The target was the magnesium transporter MgtE intracellular domain-containing protein from Oscillibacter.

Target sequence: MDDKTRQTINQLNQDPATVQRLLTSQDGRRLVEMMTQANGGAAMQQAAMSAMRGDSARITQMINQLMQSPEGAALVERINQATQK

Starting antibody Fv, numbered sequentially along each chain: VH: EVQLVESGGDLVKPGGSLKLSCAASGFTFSSDWMSWVRQTPDKRLEWVATIYDDGNEKYYPDTVKGRFTISRDNAKNTLYLQMSSLKSEDTAMYYCTRNPDTDFSTGEVYGYWGQGTSVTVSS VL: NIMMTQSPSSLAVSAGEKVTMNCKSSQSENPIEDYFNAHAWYQQKPGQSPKLLIYWYSTRNSGVPDRFTGSGSGTDFTLTISSVQTEDLAVYYCHQDSFKSRWTFGGGTKLEIK

Predicted starting complex, target first:
């Protein structure tokens, strides 16, 4: 995982308002759709619950796997750019 | 100003075909998900199709799957709906929509519907 | 298939009154998908196309007056108009954008002003 993506995850962990904006955007919805399709609903729910408790290891692993496709990498890069301010 | 202008609605016989167009302006068309929604004579709203921003994901309800194809030309800022095997049940006002979205950076909400184009399927 | 029940089907009120309308959608087979369903409300005035009022339960579209308030979570959601104005005469539709962009609309609530 590159440093830009790790920085984005750290920023989201510290900013609930930005997380809400992400989850209500088309990019955030697309991210959730792709991760759920690849990993299954139960695994995605467990990862989301862990992230809410401050453990983002599983979400990070899912993002790394997603980035191995051109579509996933482009989506993550678009989210990174929108988060960097 | 966001504008969506639908065209191509017509009177068509059952079994016929028709292609609807929607010209978009006032926003970055290539970045948005787009949909077609129809309003039947009894005023019910029915979703018809959605296409994602790059044109690679397309979704349809079972009522039109296999008969309708949504497509887009991002260079021309135009959304399309190719309809075939038309039935009387397809009679409706067809609206082009810019899907609801939240700007990730600002939190502002977007969404817009055109004025519609009328399709009548009748003997 | 997602079922959407909207109530009431119609109501008539005097200007300045508060109105509330409700929608309930069916649960999906995969509960995580319900968590990410987007809910919206649309207003369709006579002779016009629908206009987006509320997205994601409670966020107003640009230019929508503060008297329009959306609320709810999961499968239950509500539109409230705190002080109805004469220009609010319309049919109001609830909307759910389900996982993989499957859209469902409620049957509508016709609001009349006495």

All structures and outcomes below came from computational prediction, and none was measured.

## Candidate 1: Y52F/S105G

Against the starting design, the first incumbent, heavy-chain Y52F/S105G was predicted to be worse. Tyr52 had rested against target Arg30 and hydrogen-bonded to Glu33, while Ser105 only grazed the target. Losing the tyrosine hydroxyl may have mattered, but the pose was uncertain and neither change was tested alone.

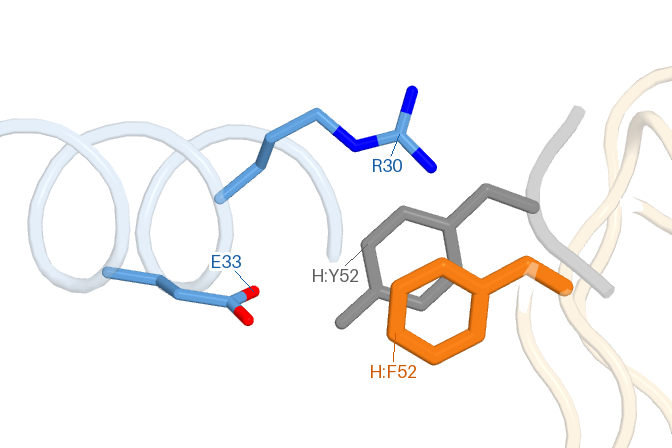
Heavy-chain Y52F near target Arg30 and Glu33, with the old side chain gray, the new one orange and target residues blue. Only one of the repeated predictions is pictured each time, with dashes for its possible hydrogen bonds; the discussion ignores those that don't recur across predictions.

## Candidate 2: F104G

Heavy-chain F104G lowered the predicted affinity. In CDR-H3, Phe104 had covered target Thr18, Arg21, Leu22 and Ala82. The variant could not be placed reliably, but glycine, having no side chain, presumably left this partly hydrophobic patch unfilled.

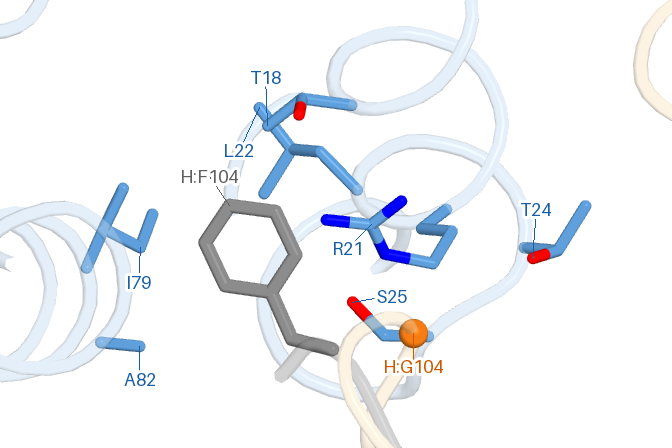
Heavy-chain F104G, laid onto the incumbent's pose, near target Thr18, Arg21, Leu22 and Ala82.

## Candidate 3: E57K

Heavy-chain E57K was likely a setback. Glu57 in CDR-H2 had formed a salt bridge with target Arg30, although it also lay near the like-charged target Glu71. No dependable pose emerged, but reversing the charge plausibly cost more beside the arginine than it gained beside the glutamate.

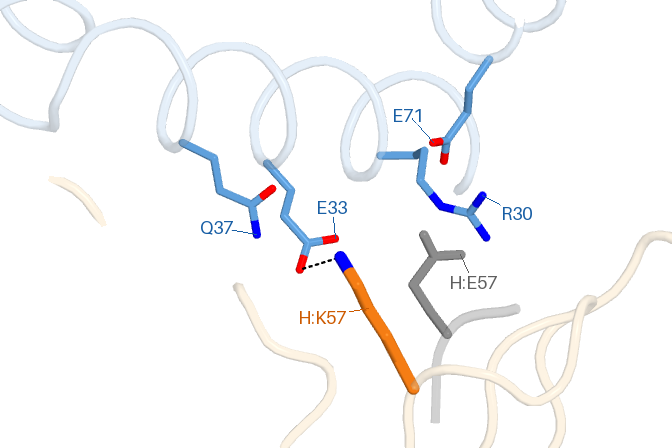
Heavy-chain E57K near target Arg30, Glu33 and Glu71.

## Candidate 4: F104I

Modeling suggested that, upon heavy-chain F104I, the binder gained a great deal of affinity. Ile104 sat against target Leu22, Ser25 and Ala82, giving up the phenylalanine's contacts with Thr18 and Arg21. Elsewhere, heavy-chain Asp53 gained a salt bridge to target Arg78, and the backbones of heavy-chain Asn99 and Pro100 hydrogen-bonded to target Gln26. A smaller, branched hydrophobe may have let the loop settle better. This candidate became the incumbent.

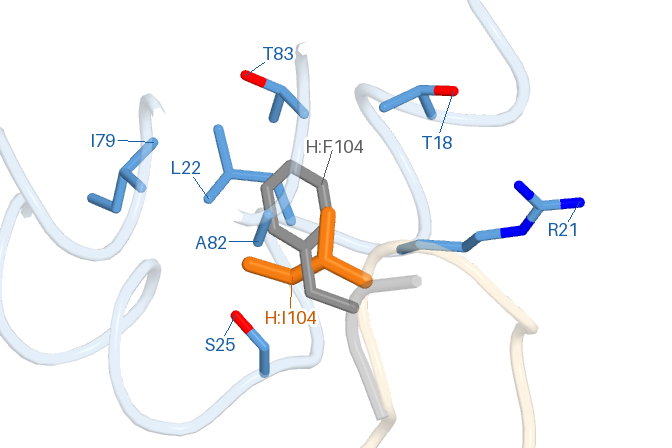
Heavy-chain F104I near target Leu22, Ser25 and Ala82.

## Candidate 5: W33H/F36L

The binder with heavy-chain W33H and light-chain F36L was expected to bind less avidly than the incumbent. His33 in CDR-H1 still touched target Gln26, but lost the backbone hydrogen bond to it and the packing against Arg30. Leu36 preserved the phenylalanine's contacts with target Arg29 and Val32, so suspicion fell on losing the tryptophan, without proof.

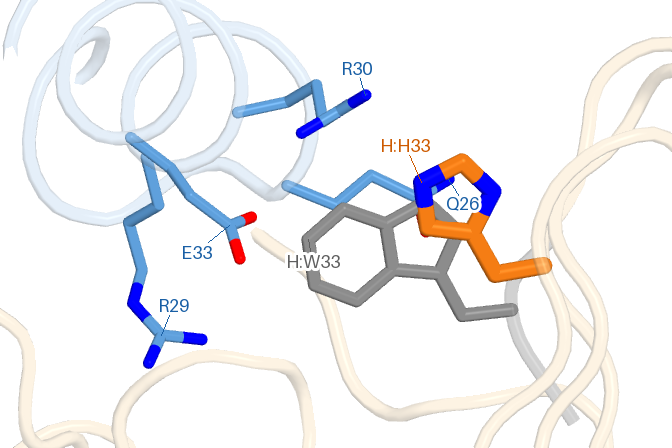
Heavy-chain W33H near target Gln26 and Arg30.

## Candidate 6: D103G

The heavy-chain D103G variant was predicted to show far weaker binding than the incumbent. Asp103 had only brushed target Arg21, and the variant gave no trustworthy pose, so contacts did not explain the loss. Glycine may have made CDR-H3 too flexible.

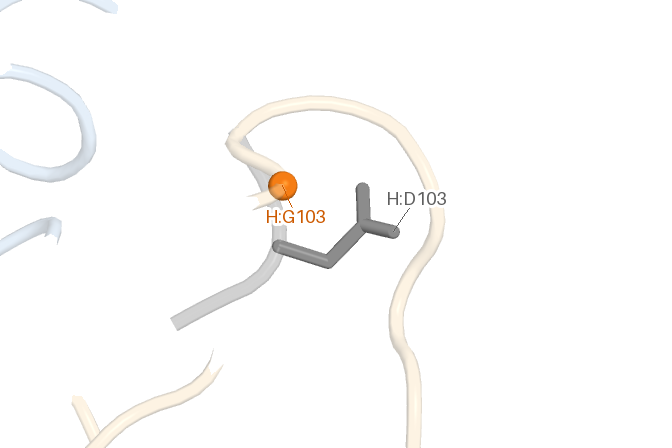
Heavy-chain D103G, with no target residue close enough to draw.

## Candidate 7: A38I

Compared with the incumbent, light-chain A38I was computed to be better. Ala38 in CDR-L1 had scarcely reached target Arg29, whereas isoleucine packed against both Thr24 and Arg29, apparently filling spare room. Heavy-chain Thr102 and light-chain Tyr55 gained hydrogen bonds to the target's Thr24 backbone, although the heavy-chain Asp53, Asn99 and Pro100 contacts that came with F104I disappeared. A38I was carried forward.

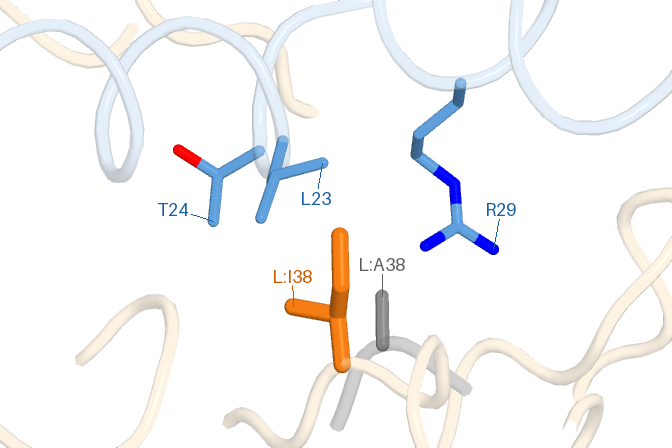
Light-chain A38I near target Leu23, Thr24 and Arg29.

## Candidate 8: W33E/G107N

Heavy-chain W33E/G107N sharply lowered the predicted affinity. Like histidine before it, glutamate at position 33 kept touching target Gln26 but lost the backbone hydrogen bond and the Arg30 packing. Position 107 remained at the fringe of target Arg21. The pattern suggested a need for tryptophan's broad ring, though either change could have done harm.

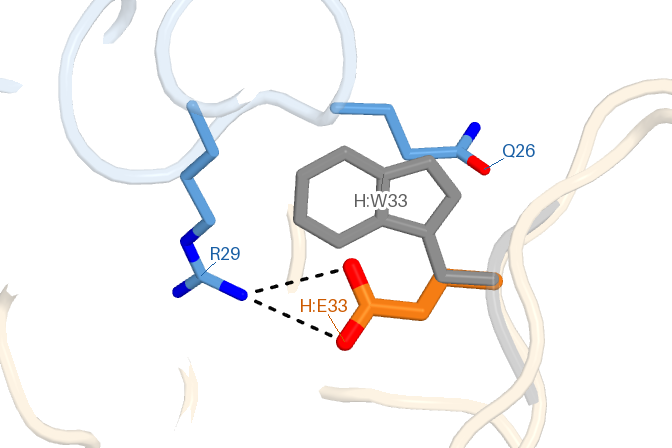
Heavy-chain W33E near target Gln26 and Arg29, with the old binder laid onto the new pose.

## Candidate 9: D97S

Light-chain D97S was likely a step backward. Asp97 in CDR-L3 had formed a salt bridge with target Arg29. Serine kept the backbone hydrogen bond to that arginine but replaced the bridge with a neutral hydrogen bond, which suggested that the charge itself was valuable.

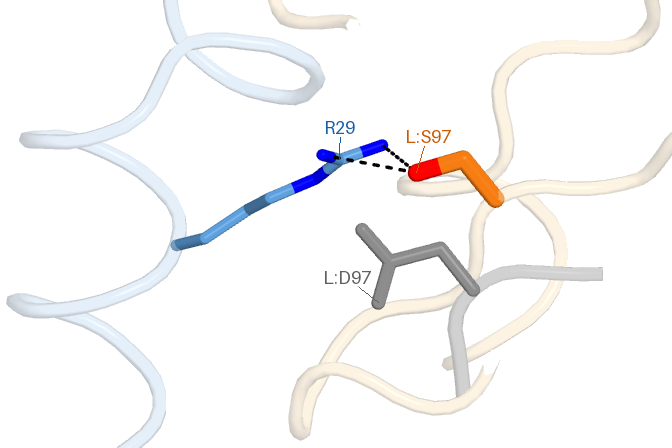
Light-chain D97S beside target Arg29.

## Candidate 10: I104L

Modeling suggested that the binder lost affinity upon heavy-chain I104L. Leucine kept the isoleucine's contacts and added packing against target Arg21 and Ile79, so lost contacts were not the explanation. Isoleucine branches closer to the backbone, a shape that may have suited this loop and patch better.

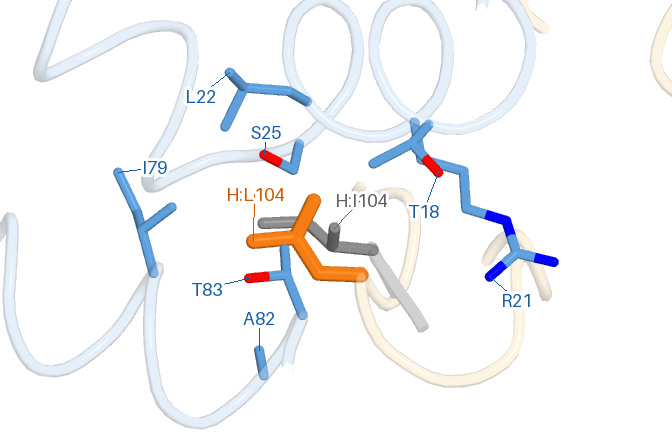
Heavy-chain I104L near target Arg21, Leu22, Ser25, Ile79 and Ala82.

## Candidate 11: D101G

With heavy-chain D101G, the binder was expected to hold the target less tightly than the incumbent did. Asp101 in CDR-H3 had lain against target Gln26 and hydrogen-bonded to its backbone, whereas glycine merely skimmed Thr24. Neighboring heavy-chain Thr102 also lost a hydrogen bond, and new contacts elsewhere apparently did not compensate.

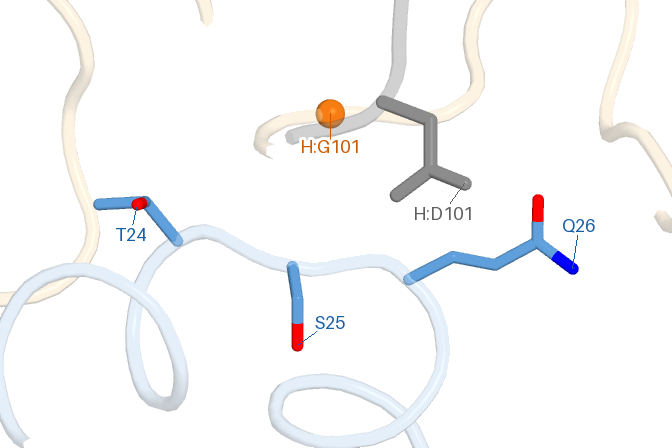
Heavy-chain D101G near target Thr24, Ser25 and Gln26.

## Candidate 12: S105E/K100Y

The variant with heavy-chain S105E and light-chain K100Y was predicted to bind on par with the incumbent, which stayed. Both positions kept their backbone hydrogen bonds, to target Arg21 and Glu33 respectively. Glu105 added packing against target Ala82, and Tyr100 against target Glu33 and Gln37. Positions that bind through their backbone may tolerate quite different side chains.

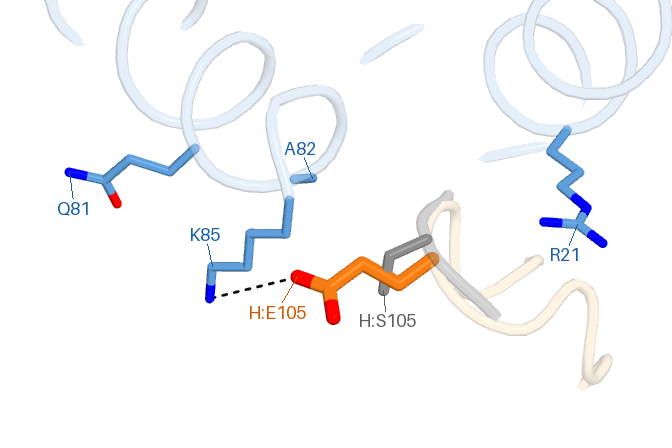
Heavy-chain S105E near target Arg21, Ala82 and Lys85.

## Candidate 13: T102V/I104L

Relative to the incumbent, heavy-chain T102V/I104L was computed to be far worse. Thr102 had hydrogen-bonded to target Thr24 through both backbone and side chain. Valine, similar in shape but lacking the hydroxyl, offered only packing, and position 104 lost its backbone bond to target Arg21. Since I104L alone had cost less, T102V probably added to the damage.

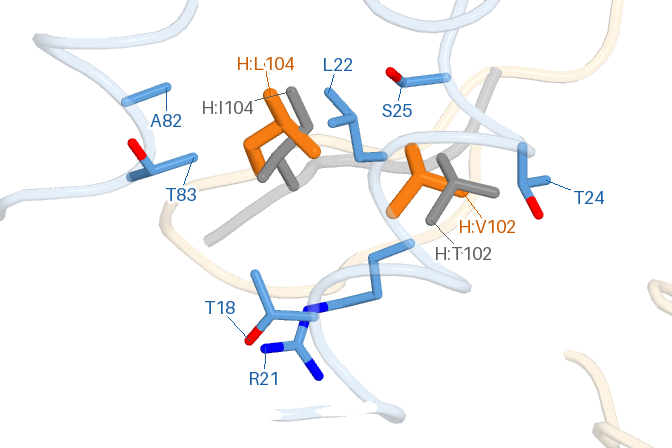
Heavy-chain T102V/I104L near target Arg21, Leu22, Thr24 and Ser25.

## Candidate 14: D101W/T106I

Heavy-chain D101W/T106I greatly reduced the modeled affinity. Trp101 spread over target Thr24, Ser25, Gln26 and Arg29 but lacked the aspartate's hydrogen bond to the Gln26 backbone. Position 106 lost a faint contact with target Arg21. As with D101G, the missing bond was a plausible cause, though T106I could have contributed.

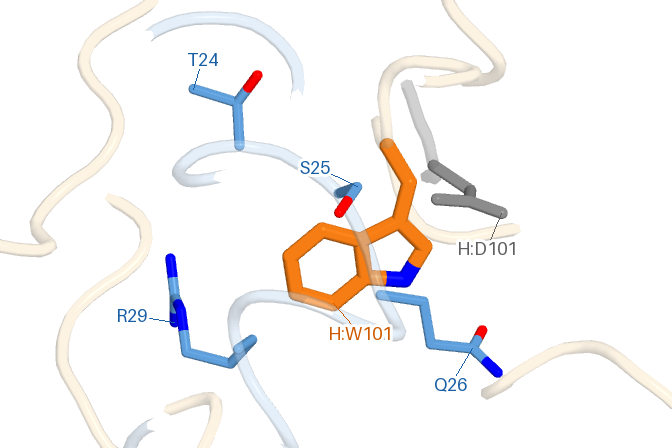
Heavy-chain D101W near target Thr24, Ser25, Gln26 and Arg29.

## Candidate 15: N37A/T59N

Light-chain N37A/T59N was likely an improvement, and both changes were carried forward. Position 37 in CDR-L1 made no stable target contact before or after, and position 59 in CDR-L2 gained only a glancing one with target Gln20. Direct contacts thus explained little. Light-chain Ile32 newly reached target Thr36, and light-chain Phe99 reached target Val32, hinting at an indirect adjustment that could not be assigned to either change.

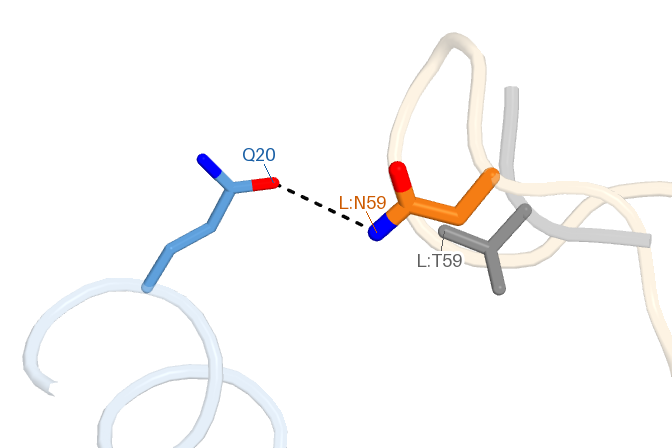
Light-chain T59N near target Gln20.

## Candidate 16: G107N/F99Y

Modeling suggested that, upon heavy-chain G107N and light-chain F99Y, the binder lost much of its affinity. Asn107 pressed against target Arg21, which glycine had hardly touched. Tyr99 in CDR-L3 retained target Glu33 and Thr36 but lost Val32, and light-chain Ile32 and Phe36 also shed contacts. Either crowding in CDR-H3 or the added hydroxyl could have disturbed the fit.

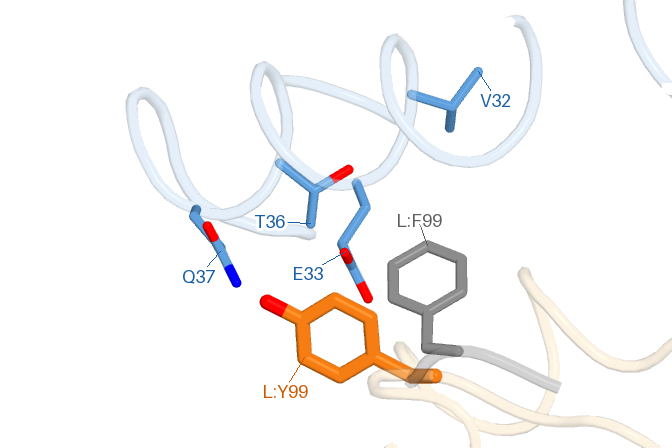
Light-chain F99Y near target Val32, Glu33 and Thr36.

## Candidate 17: G107T/I32L

The binder with heavy-chain G107T and light-chain I32L was expected to bind far less avidly than the incumbent. Ile32 in CDR-L1 had spanned target Thr36, Gly41, Met44 and Gln45, while leucine reached only Met44. Thr107 stayed marginal to target Arg21, but heavy-chain Asp101, Thr102 and Ser105 lost existing hydrogen bonds. Both loops seemed disturbed, and the two changes could not be separated.

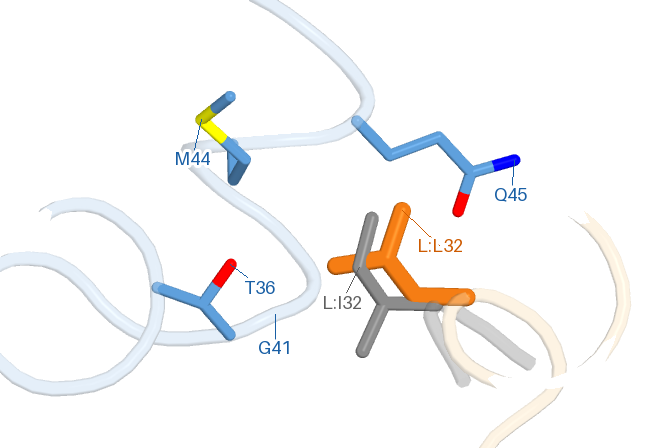
Light-chain I32L near target Thr36, Gly41, Met44 and Gln45.

## Candidate 18: I38N

The light-chain I38N variant was predicted to show weaker binding than the incumbent. Asparagine made only slight contact with target Thr24 and Arg29, where isoleucine had packed. Together with the earlier alanine, this suggested that the site preferred hydrophobic bulk to a small or polar side chain.

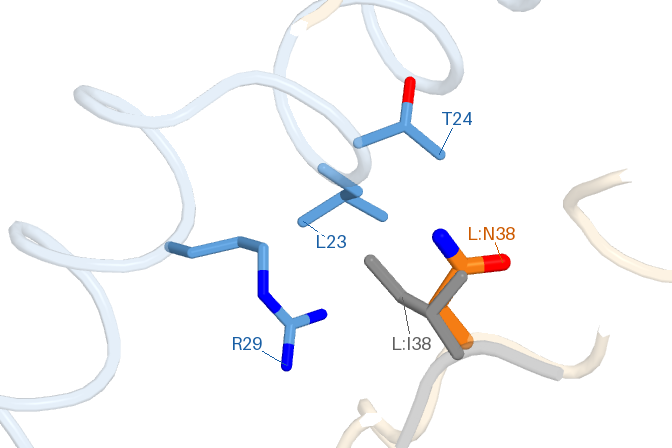
Light-chain I38N near target Leu23, Thr24 and Arg29.

## The resulting design

Candidate 15 was the best overall and was predicted to bind far better than the start. It carried heavy-chain F104I and light-chain N37A/A38I/T59N.

Final sequence: VH: EVQLVESGGDLVKPGGSLKLSCAASGFTFSSDWMSWVRQTPDKRLEWVATIYDDGNEKYYPDTVKGRFTISRDNAKNTLYLQMSSLKSEDTAMYYCTRNPDTDISTGEVYGYWGQGTSVTVSS VL: NIMMTQSPSSLAVSAGEKVTMNCKSSQSENPIEDYFAIHAWYQQKPGQSPKLLIYWYSNRNSGVPDRFTGSGSGTDFTLTISSVQTEDLAVYYCHQDSFKSRWTFGGGTKLEIK

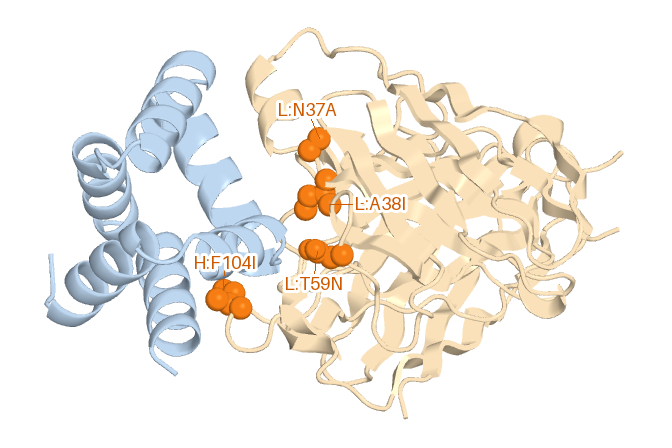
The final complex, with the target pale blue, the binder pale orange and side chains that differ from the start as orange spheres.

## What the predictions favored

The predictions favored polar partners along the target's stretch from Arg21 to Glu33. Heavy-chain Thr102 offered a hydroxyl to target Thr24, and heavy-chain Asp101 bonded to the target's Gln26 backbone. Acidic side chains at light-chain 97 and heavy-chain 57 met target Arg29 and Arg30, respectively. Heavy-chain Trp33 and Tyr52 added aromatic packing on target Arg30, although neither was changed alone.

For hydrophobic packing, the models preferred isoleucine at heavy-chain 104, against target Leu22, Ser25 and Ala82, and at light-chain 38, against target Thr24 and Arg29. Paired changes gave less certain support to light-chain Ile32, Ala37, Asn59 and Phe99, and to heavy-chain Gly107.

The predictions disfavored glycine at heavy-chain 101, 103 or 104, removal of the charges facing the target's arginines, and trading hydrogen bonds for bulk. Even leucine was a poorer substitute for heavy-chain Ile104, despite touching more of the target.